# Designing an antibody Fv against a Verrucomicrobiota acylphosphatase

Target sequence: MKKRLRAIYSGRVQGVGFRATVARLARHFPLEGAIWNRRDGRVELVVEGEQSAIAGLLDAIRDTHLAPWIDSVDVLWEEPTNQLRGFSISWEEDLHSGC

Starting Fv, numbered sequentially along each chain: VH: EVQLQESGPSLVKPSQTLSLTCSVTGDSSNIPEWSWIRKFPGNKLEYMGYIHSNGNTNYHPSLKSRISITRDTSKNQHYLQLSSVTTEDTATYYCANPLLGYWGEGTLVTVSA VL: DIVLTQSPATLSVTPGDSVSLSCRASQSVSSDLHWYQQKSHESPRLLIKYVKVLESGIPSRFSGSGSGTDFTLSINSVETEDFGMYFCQQDYGDLDTFGGGTKLEIK

A model of the two together, with the target as the first chain:
């Protein structure tokens, strides 16, 4: 059954290749999603797919060389939108946090 | 158990389009992507590209103008098309998910006048 | 493109010898480096993923080490079934690449 997860990463997570690292990891899971920088210095990830695949991605992120730079992760499970296509890094400045 | 099988012509003439099919059997629902990889005479491997379950594709830059990787999820098949072939495209072609350890048997394609 | 350079190109050994195969990347691939074996007339076989994680069914005489740009595949006490080609592969960059291979052959 398809699930949706929103994860917001706090710490030294911008300007260190974090988004690119997560995108490379996501390639190995059957997921759709997007990741982008927030104005408040955090990084926001949304993914849709099977719960086991989503959990696998989160575990893979925790196992990276960047894990020591992550102070905390806020996780919210949501209803799937089925509107995500592929996995992308957003280029847009996100002025509407969480929108 | 997941199994992969390549099929297609073993001989293709220069300037033609090489078309190969990868047929996947077994439960592939958790497999995120399918790659095409070729081995040249002299034992050199080239990663040609992949198609992801989410629809993304990625291709070797030197092949980008000639390559297309597509799929038919209803048939559980993936396809390689390589246009304008030359004798330098003679190779054994594999469909694979290398990191999960799935490889087809490979199919030798010879490009010859 | 991230170029992976494997050395030596050919390594001739007697069964029982221990050997190390080198793979050097043109730029850092972090830990996204994997090792494959290919014997004559067979498809490649995944040995080690993420530098040092041994694939299920692979004998413990195989091990991997390294990080960044320098990586090593080690075979402790080579057996006759180990002769063949060995390739490293990275999936860190925009495009996966393979190394040029090392042929492990009987002396």
């Amino acid at each position: 059954m398809k699930k949706r997860l929103r994860a917001i990463y706090s710490g030294r997570v911008q300007g260190v290749g974090f988004r690119a690292t997560v995108a490379r990891l996501a390639r190995h899971f059957p997921l759709e999603g997007a990741i982008w920088n927030r104005r408040d210095g955090r990084v926001e990830l949304v993914v849709e797919g099977e719960q086991s695949a989503i959990a696998g991605l989160l575990d893979a992120i925790r196992d990276t060389h960047l894990a020591p730079w992550i102070d905390s992760v806020d996780v919210l499970w949501e209803e799937p939108t089925n509107q995500l296509r592929g996995f992308s890094i957003s280029w847009e400045e996100d002025l509407h946090s969480g929108c | 158990e997941v199994q992969l099988q390549e099929s297609g012509p073993s001989l293709v003439k220069p300037s033609q389009t090489l078309s190969l099919t990868c047929s996947v059997t077994g439960d592939s629902s958790n497999i995120p992507e399918w790659s095409w990889i070729r081995k040249f005479p002299g034992n050199k491997l080239e990663y040609m590209g992949y198609i992801h379950s989410n629809g993304n594709t990625n291709y070797h830059p030197s092949l980008k103008s000639r390559i297309s990787i597509t799929r038919d999820t209803s048939k559980n098949q993936h396809y390689l098309q390589l246009s304008s072939v030359t004798t330098e495209d003679t190779a054994t072609y594999y469909c694979a998910n290398p990191l999960l350890g799935y490889w087809g048997e490979g199919t030798l394609v010879t490009v010859s006048a | 493109d991230i170029v992976l350079t494997q050395s030596p190109a050919t390594l001739s050994v007697t069964p029982g010898d221990s050997v190390s195969l080198s793979c050097r990347a043109s730029q850092s691939v972090s830990s996204d480096l994997h090792w494959y074996q290919q014997k004559s007339h067979e498809s490649p076989r995944l040995l080690i993923k993420y530098v040092k994680v041994l694939e299920s069914g692979i004998p413990s005489r195989f091990s991997g080490s390294g990080s960044g740009t320098d990586f090593t595949l080690s075979i402790n006490s080579v057996e006759t079934e180990d002769f063949g080609m060995y390739f490293c592969q990275q999936d860190y960059g925009d495009l996966d690449t393979f190394g040029g291979g090392t042929k492990l052959e009987i002396k």

All structures and outcomes here come from computational prediction and may not reflect real binding.

## Step 1

Does mutating VL S to W at position 30, Y to A at 50 and D to Q at 96 enhance binding?

Prediction: No, it reduces binding, and the starting design remains the template, the best so far. Originally, S30 and Y50 graze target H65 and H28 respectively, while D96 forms a salt bridge with target R27. The variant cannot be placed reliably. Losing the charge pair may contribute, but no mutation is tested alone.

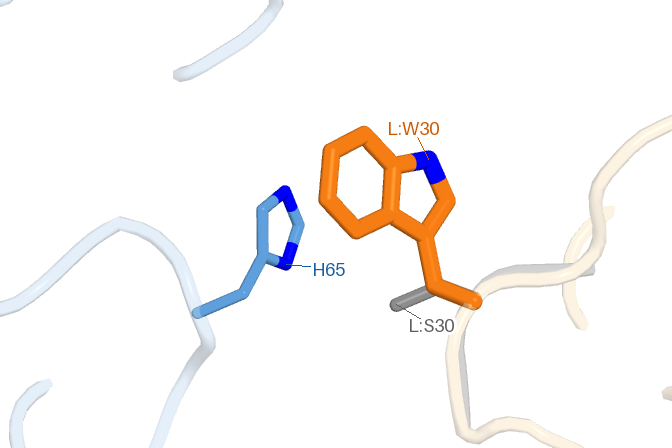
VL S to W at position 30 near target H65, overlaid on the template's pose, with the old side chain gray, the new orange and target residues blue. Dashes in these pictures mark polar contacts in a single prediction; the discussion ignores those that don't recur across predictions.

## Step 2

What happens with VH Y to L at position 50, VH N to G at 54 and VL Y to G at 92?

Prediction: Binding gets weaker, so the template stays. In it, Y50 rests against target R27, N54 touches target G86 and hydrogen-bonds to the target's L31 backbone, and Y92 lies against target R24. With all three replaced, no dependable pose emerges.

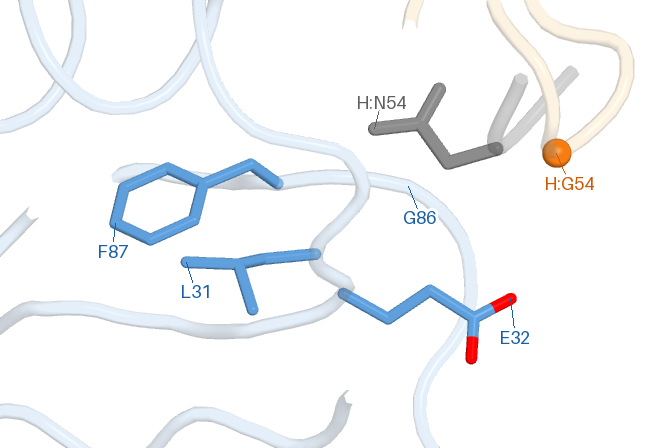
VH N to G at position 54 near target L31 and G86, overlaid on the template's pose.

## Step 3

Would VL Y to L at position 92 alone help or hurt?

Prediction: Hurt, and the template stands. Y92 packs against target R24 and hydrogen-bonds to it through its own backbone; with leucine, the pose is uncertain. Leucine keeps that backbone, so the flat ring, a good partner for arginine, is probably what matters.

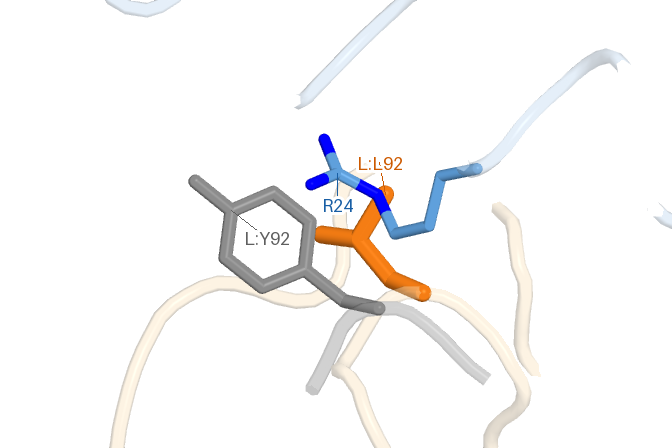
VL Y to L at position 92, with target R24.

## Step 4

Does VL Y to V at position 50 enhance binding?

Prediction: No, it reduces binding, and the mutation is dropped. Y50 only brushes target H28, yet the valine variant has no reliable placement. So light a contact does not explain the loss.

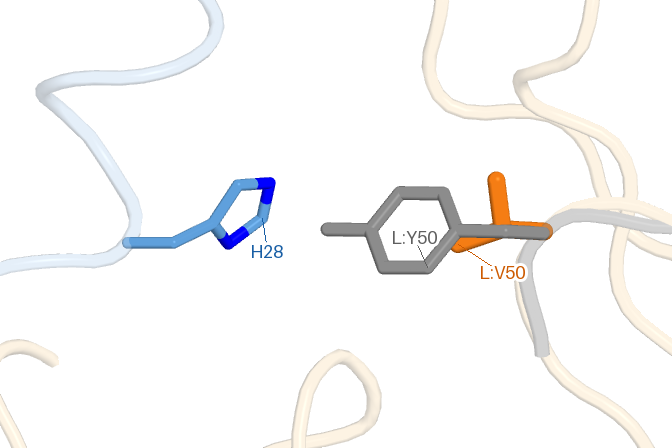
VL Y to V at position 50 near target H28, overlaid on the template's pose.

## Step 5

What happens with VH Y to A at position 50, H to W at 52 and N to Y at 56?

Prediction: Binding weakens, so we keep the template. There, Y50 and H52 pack against target R27, H52 hydrogen-bonds to the target backbone at R27 and F29, and N56 touches target G86. The variant's position is unresolved, perhaps because larger rings crowd this close-fitting CDR-H2 loop.

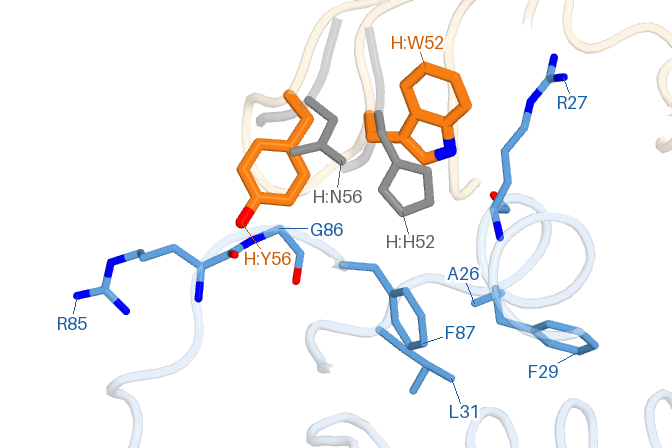
VH H to W at position 52 and N to Y at 56 near target R27, F29 and G86, overlaid on the template's pose.

## Step 6

Would VH N to R at position 54, L to Y at 99 and L to Y at 100 help or hurt?

Prediction: Help, greatly, and this becomes the template. R54 keeps asparagine's hydrogen bond to the target's L31 backbone and adds a salt bridge with target E32. Y99 covers target H28 and F29, where leucine met only H28. Y100 hydrogen-bonds to the target's H28 backbone, where leucine had no lasting contact.

The pose also shifts. VL S31 gains packing and hydrogen bonds with target H65, while VH H52 loses its R27 packing and F29 bond, and VL Y92 its R24 bond. No single mutation can take the credit.

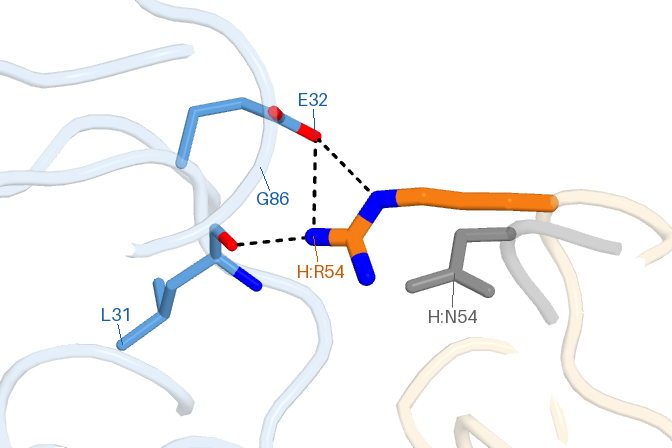
VH N to R at position 54 with target L31, E32 and G86, the old binder overlaid on the new pose.

## Step 7

Does VL S to T at position 31 enhance binding?

Prediction: No, it reduces binding, so serine stays. Threonine still packs and hydrogen-bonds with target H65 but loses serine's bond to that residue's backbone. Neighboring VL S30 loses its H65 bond too. The extra methyl group probably disturbs a tight polar fit.

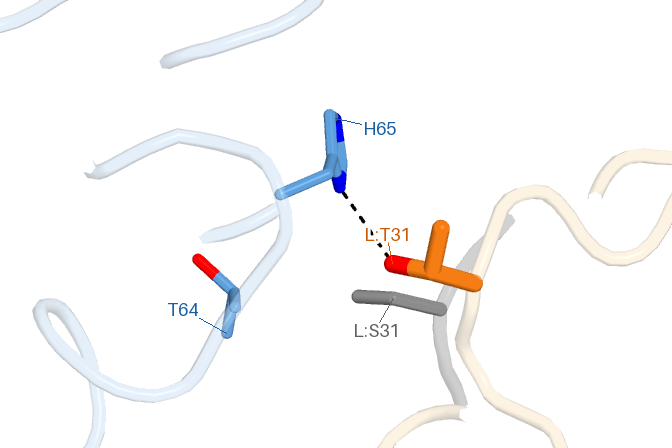
VL S to T at position 31, with target T64 and H65.

## Step 8

What happens with VH Y to H at position 50?

Prediction: Binding improves, giving a new template. In the current pose, both tyrosine and histidine merely skim target R27. The smaller ring may fit more comfortably, but the contacts do not show why.

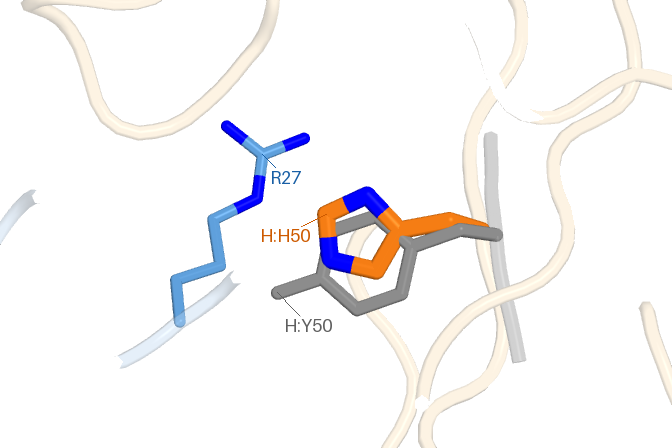
VH Y to H at position 50, with target R27.

## Step 9

Would VH E to L at position 33 help or hurt?

Prediction: Hurt badly, so glutamate stays. E33 packs against target R27 and forms a salt bridge with it; leucine only grazes R27 and H28. R27 also loses its bonds to VH Y47 and VL D96, turning to the backbones of VL D91 and G93. The negative charge apparently anchors a whole network.

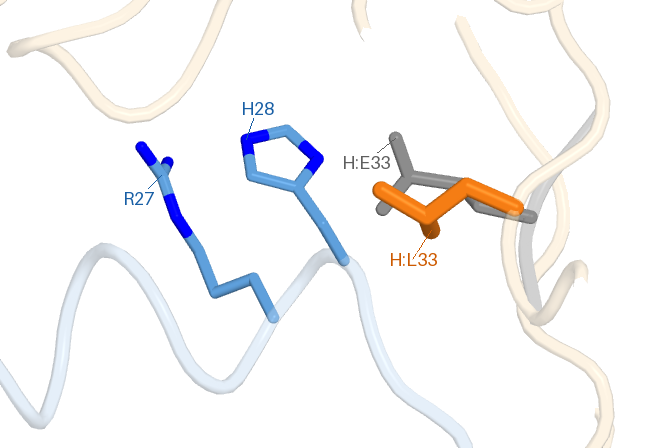
VH E to L at position 33, with target R27 and H28.

## Step 10

Does VL Y to K at position 50 enhance binding?

Prediction: No, it sharply reduces binding, and the template holds. Y50 now lies against target L25, D63 and T64, which lysine hardly reaches. VL D91 gains packing on target H28, but three links to the target disappear: VH N30 with S52, VH Y99 with F29, and VL S31 with the H65 backbone. A broad ring seems to suit this patch better than a flexible, charged chain.

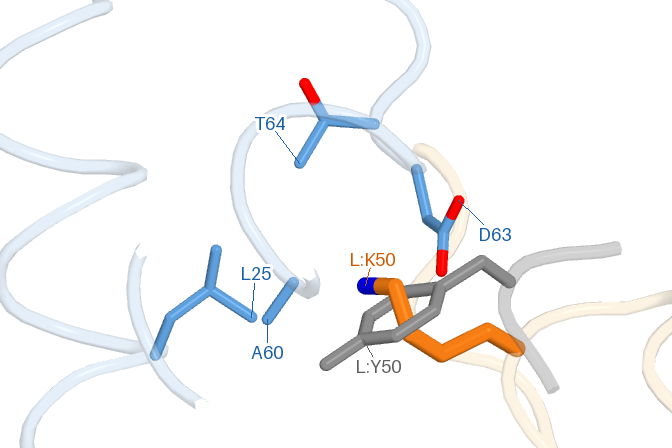
VL Y to K at position 50, with target L25, D63 and T64.

## Step 11

What happens with VH P to I at position 32, VH Y to R at 100 and VL D to L at 96?

Prediction: Binding gets much weaker, and none is kept. In the template, P32 nestles against target H28, F29 and P30, Y100 bonds to the target's H28 backbone, and D96 pairs with target R27. The variant has no trustworthy pose, and any of the three could be responsible.

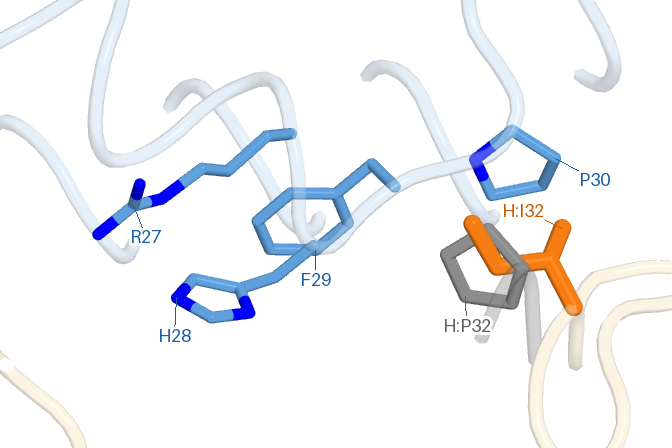
VH P to I at position 32, with target H28, F29 and P30.

## Step 12

Would VH P to H at position 32 alone help or hurt?

Prediction: Hurt considerably, so proline stays. Its snug contact with target H28, F29 and P30 gives way to an uncertain pose. Proline is compact and stiffens the backbone, so it may both fit this surface and shape CDR-H1.

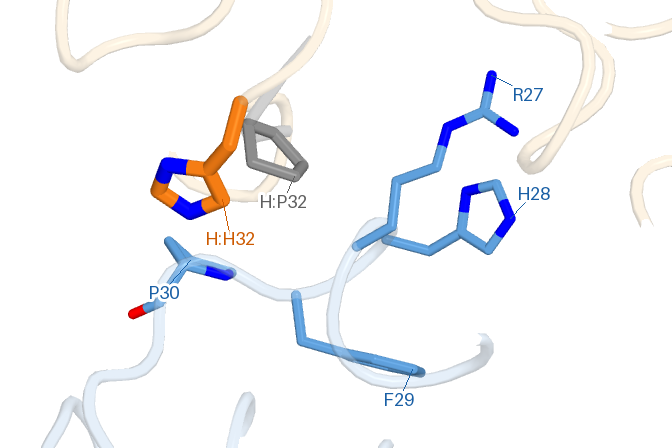
VH P to H at position 32 near target H28, F29 and P30, overlaid on the template's pose.

## Step 13

Does VH H to Q at position 50 enhance binding?

Prediction: No, it reduces binding, and histidine is retained. Both side chains make only glancing contact with target R27, leaving the difference unexplained.

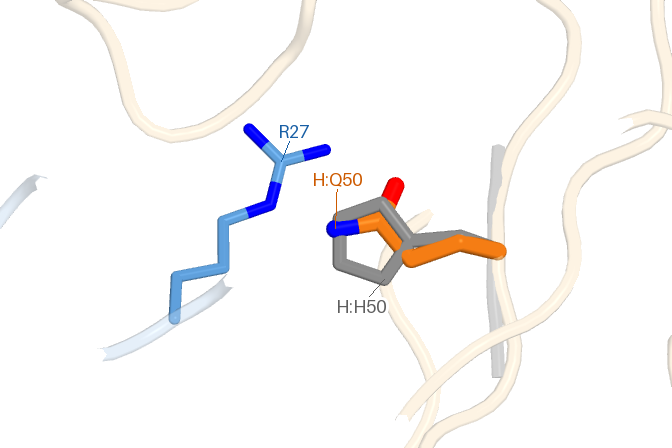
VH H to Q at position 50, with target R27.

## Step 14

What happens with VH P to L at position 32, N to G at 58 and Y to L at 99?

Prediction: Binding falls steeply, leaving the template in place. N58 has no stable target contact, but P32 and Y99 both press on target H28 and F29. The variant cannot be positioned with confidence. Given step 12, losing proline might be enough.

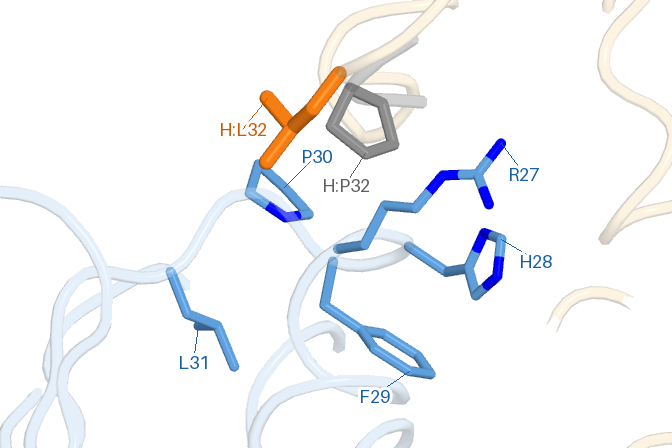
VH P to L at position 32 near target H28, F29 and P30, overlaid on the template's pose.

## Step 15

Would VL D to E at position 91, G to W at 93 and D to G at 96 help or hurt?

Prediction: Hurt severely, so all are discarded. E91 keeps aspartate's hydrogen bond to target H28 and adds a salt bridge with target R27. However, D96's bridge and G93's faint touch on R27 vanish, and neither replacement holds a target contact. VL S30 and S31 also lose their bonds to target H65. The new bridge apparently cannot compensate.

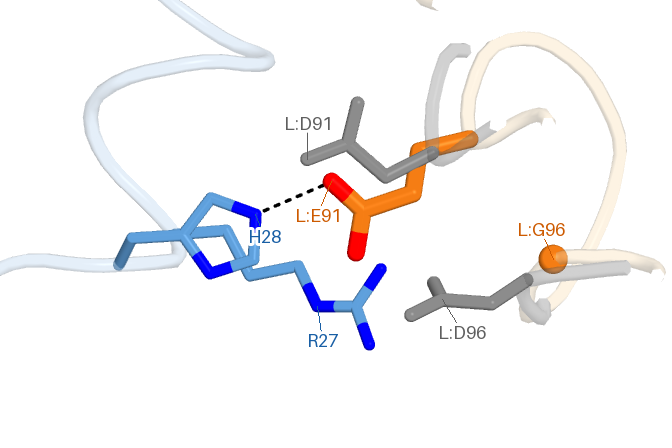
VL D to E at position 91 and D to G at 96, with target R27 and H28.

## Step 16

Does VH S to F at position 53 enhance binding?

Prediction: Yes, it enhances binding, and the mutation joins the template. Serine has no consistent target contact, whereas phenylalanine packs against target P30. Aromatic rings pair well with proline, which likely explains the gain.

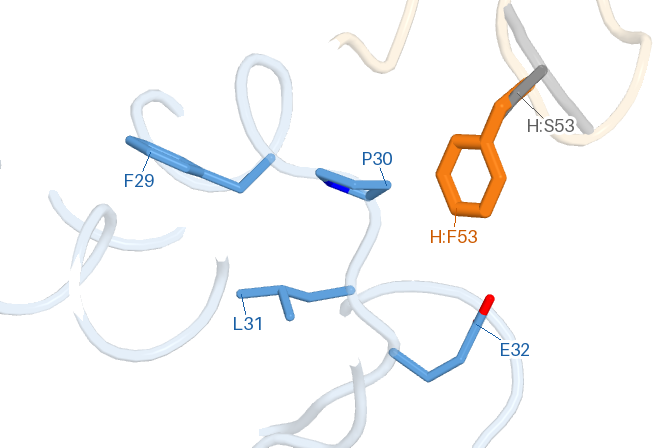
VH S to F at position 53, with target P30 and its neighbors.

## What this target wants

The best design comes from step 16, with a confidently modelled interface and far better predicted binding than the start. It carries five VH mutations: Y to H at position 50, S to F at 53, N to R at 54, and L to Y at both 99 and 100.

Final Fv: VH: EVQLQESGPSLVKPSQTLSLTCSVTGDSSNIPEWSWIRKFPGNKLEYMGHIHFRGNTNYHPSLKSRISITRDTSKNQHYLQLSSVTTEDTATYYCANPYYGYWGEGTLVTVSA VL: DIVLTQSPATLSVTPGDSVSLSCRASQSVSSDLHWYQQKSHESPRLLIKYVKVLESGIPSRFSGSGSGTDFTLSINSVETEDFGMYFCQQDYGDLDTFGGGTKLEIK

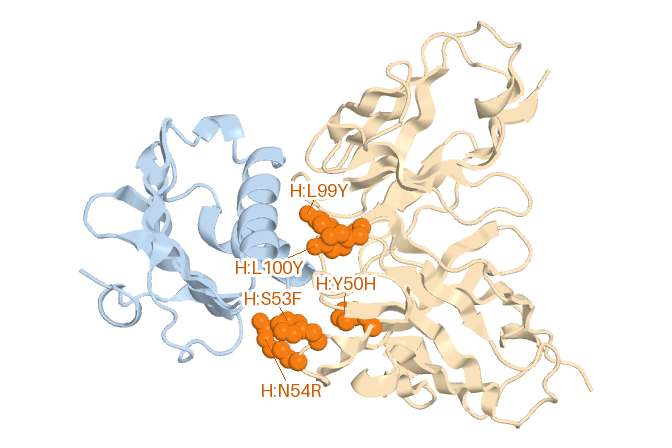
The final complex, with the target pale blue, the binder pale orange and side chains that differ from the start as orange spheres.

The predictions favor acidic partners for the target's arginines: VH E33 and VL D96 for R27, supported by a hydrogen bond from VH Y47, and VL D32 for R24, alongside the ring of VL Y92. Target E32 takes the opposite charge, VH R54.

They favor rings against the target's H28 to P30 stretch: proline at VH 32, phenylalanine at VH 53, and tyrosines at VH 99 and 100, though the tyrosines and R54 are introduced only as a group. VL D91 adds a hydrogen bond to target H28. Tyrosine suits VL 50, against target L25, D63 and T64, while small serines at VL 30 and 31 suit target H65. At VH 50, histidine is preferred to tyrosine or glutamine for unclear reasons.

The models argue against removing negative charge around target R27, replacing VH P32, giving up the rings at VL 50 or 92, and adding bulk at VL 31.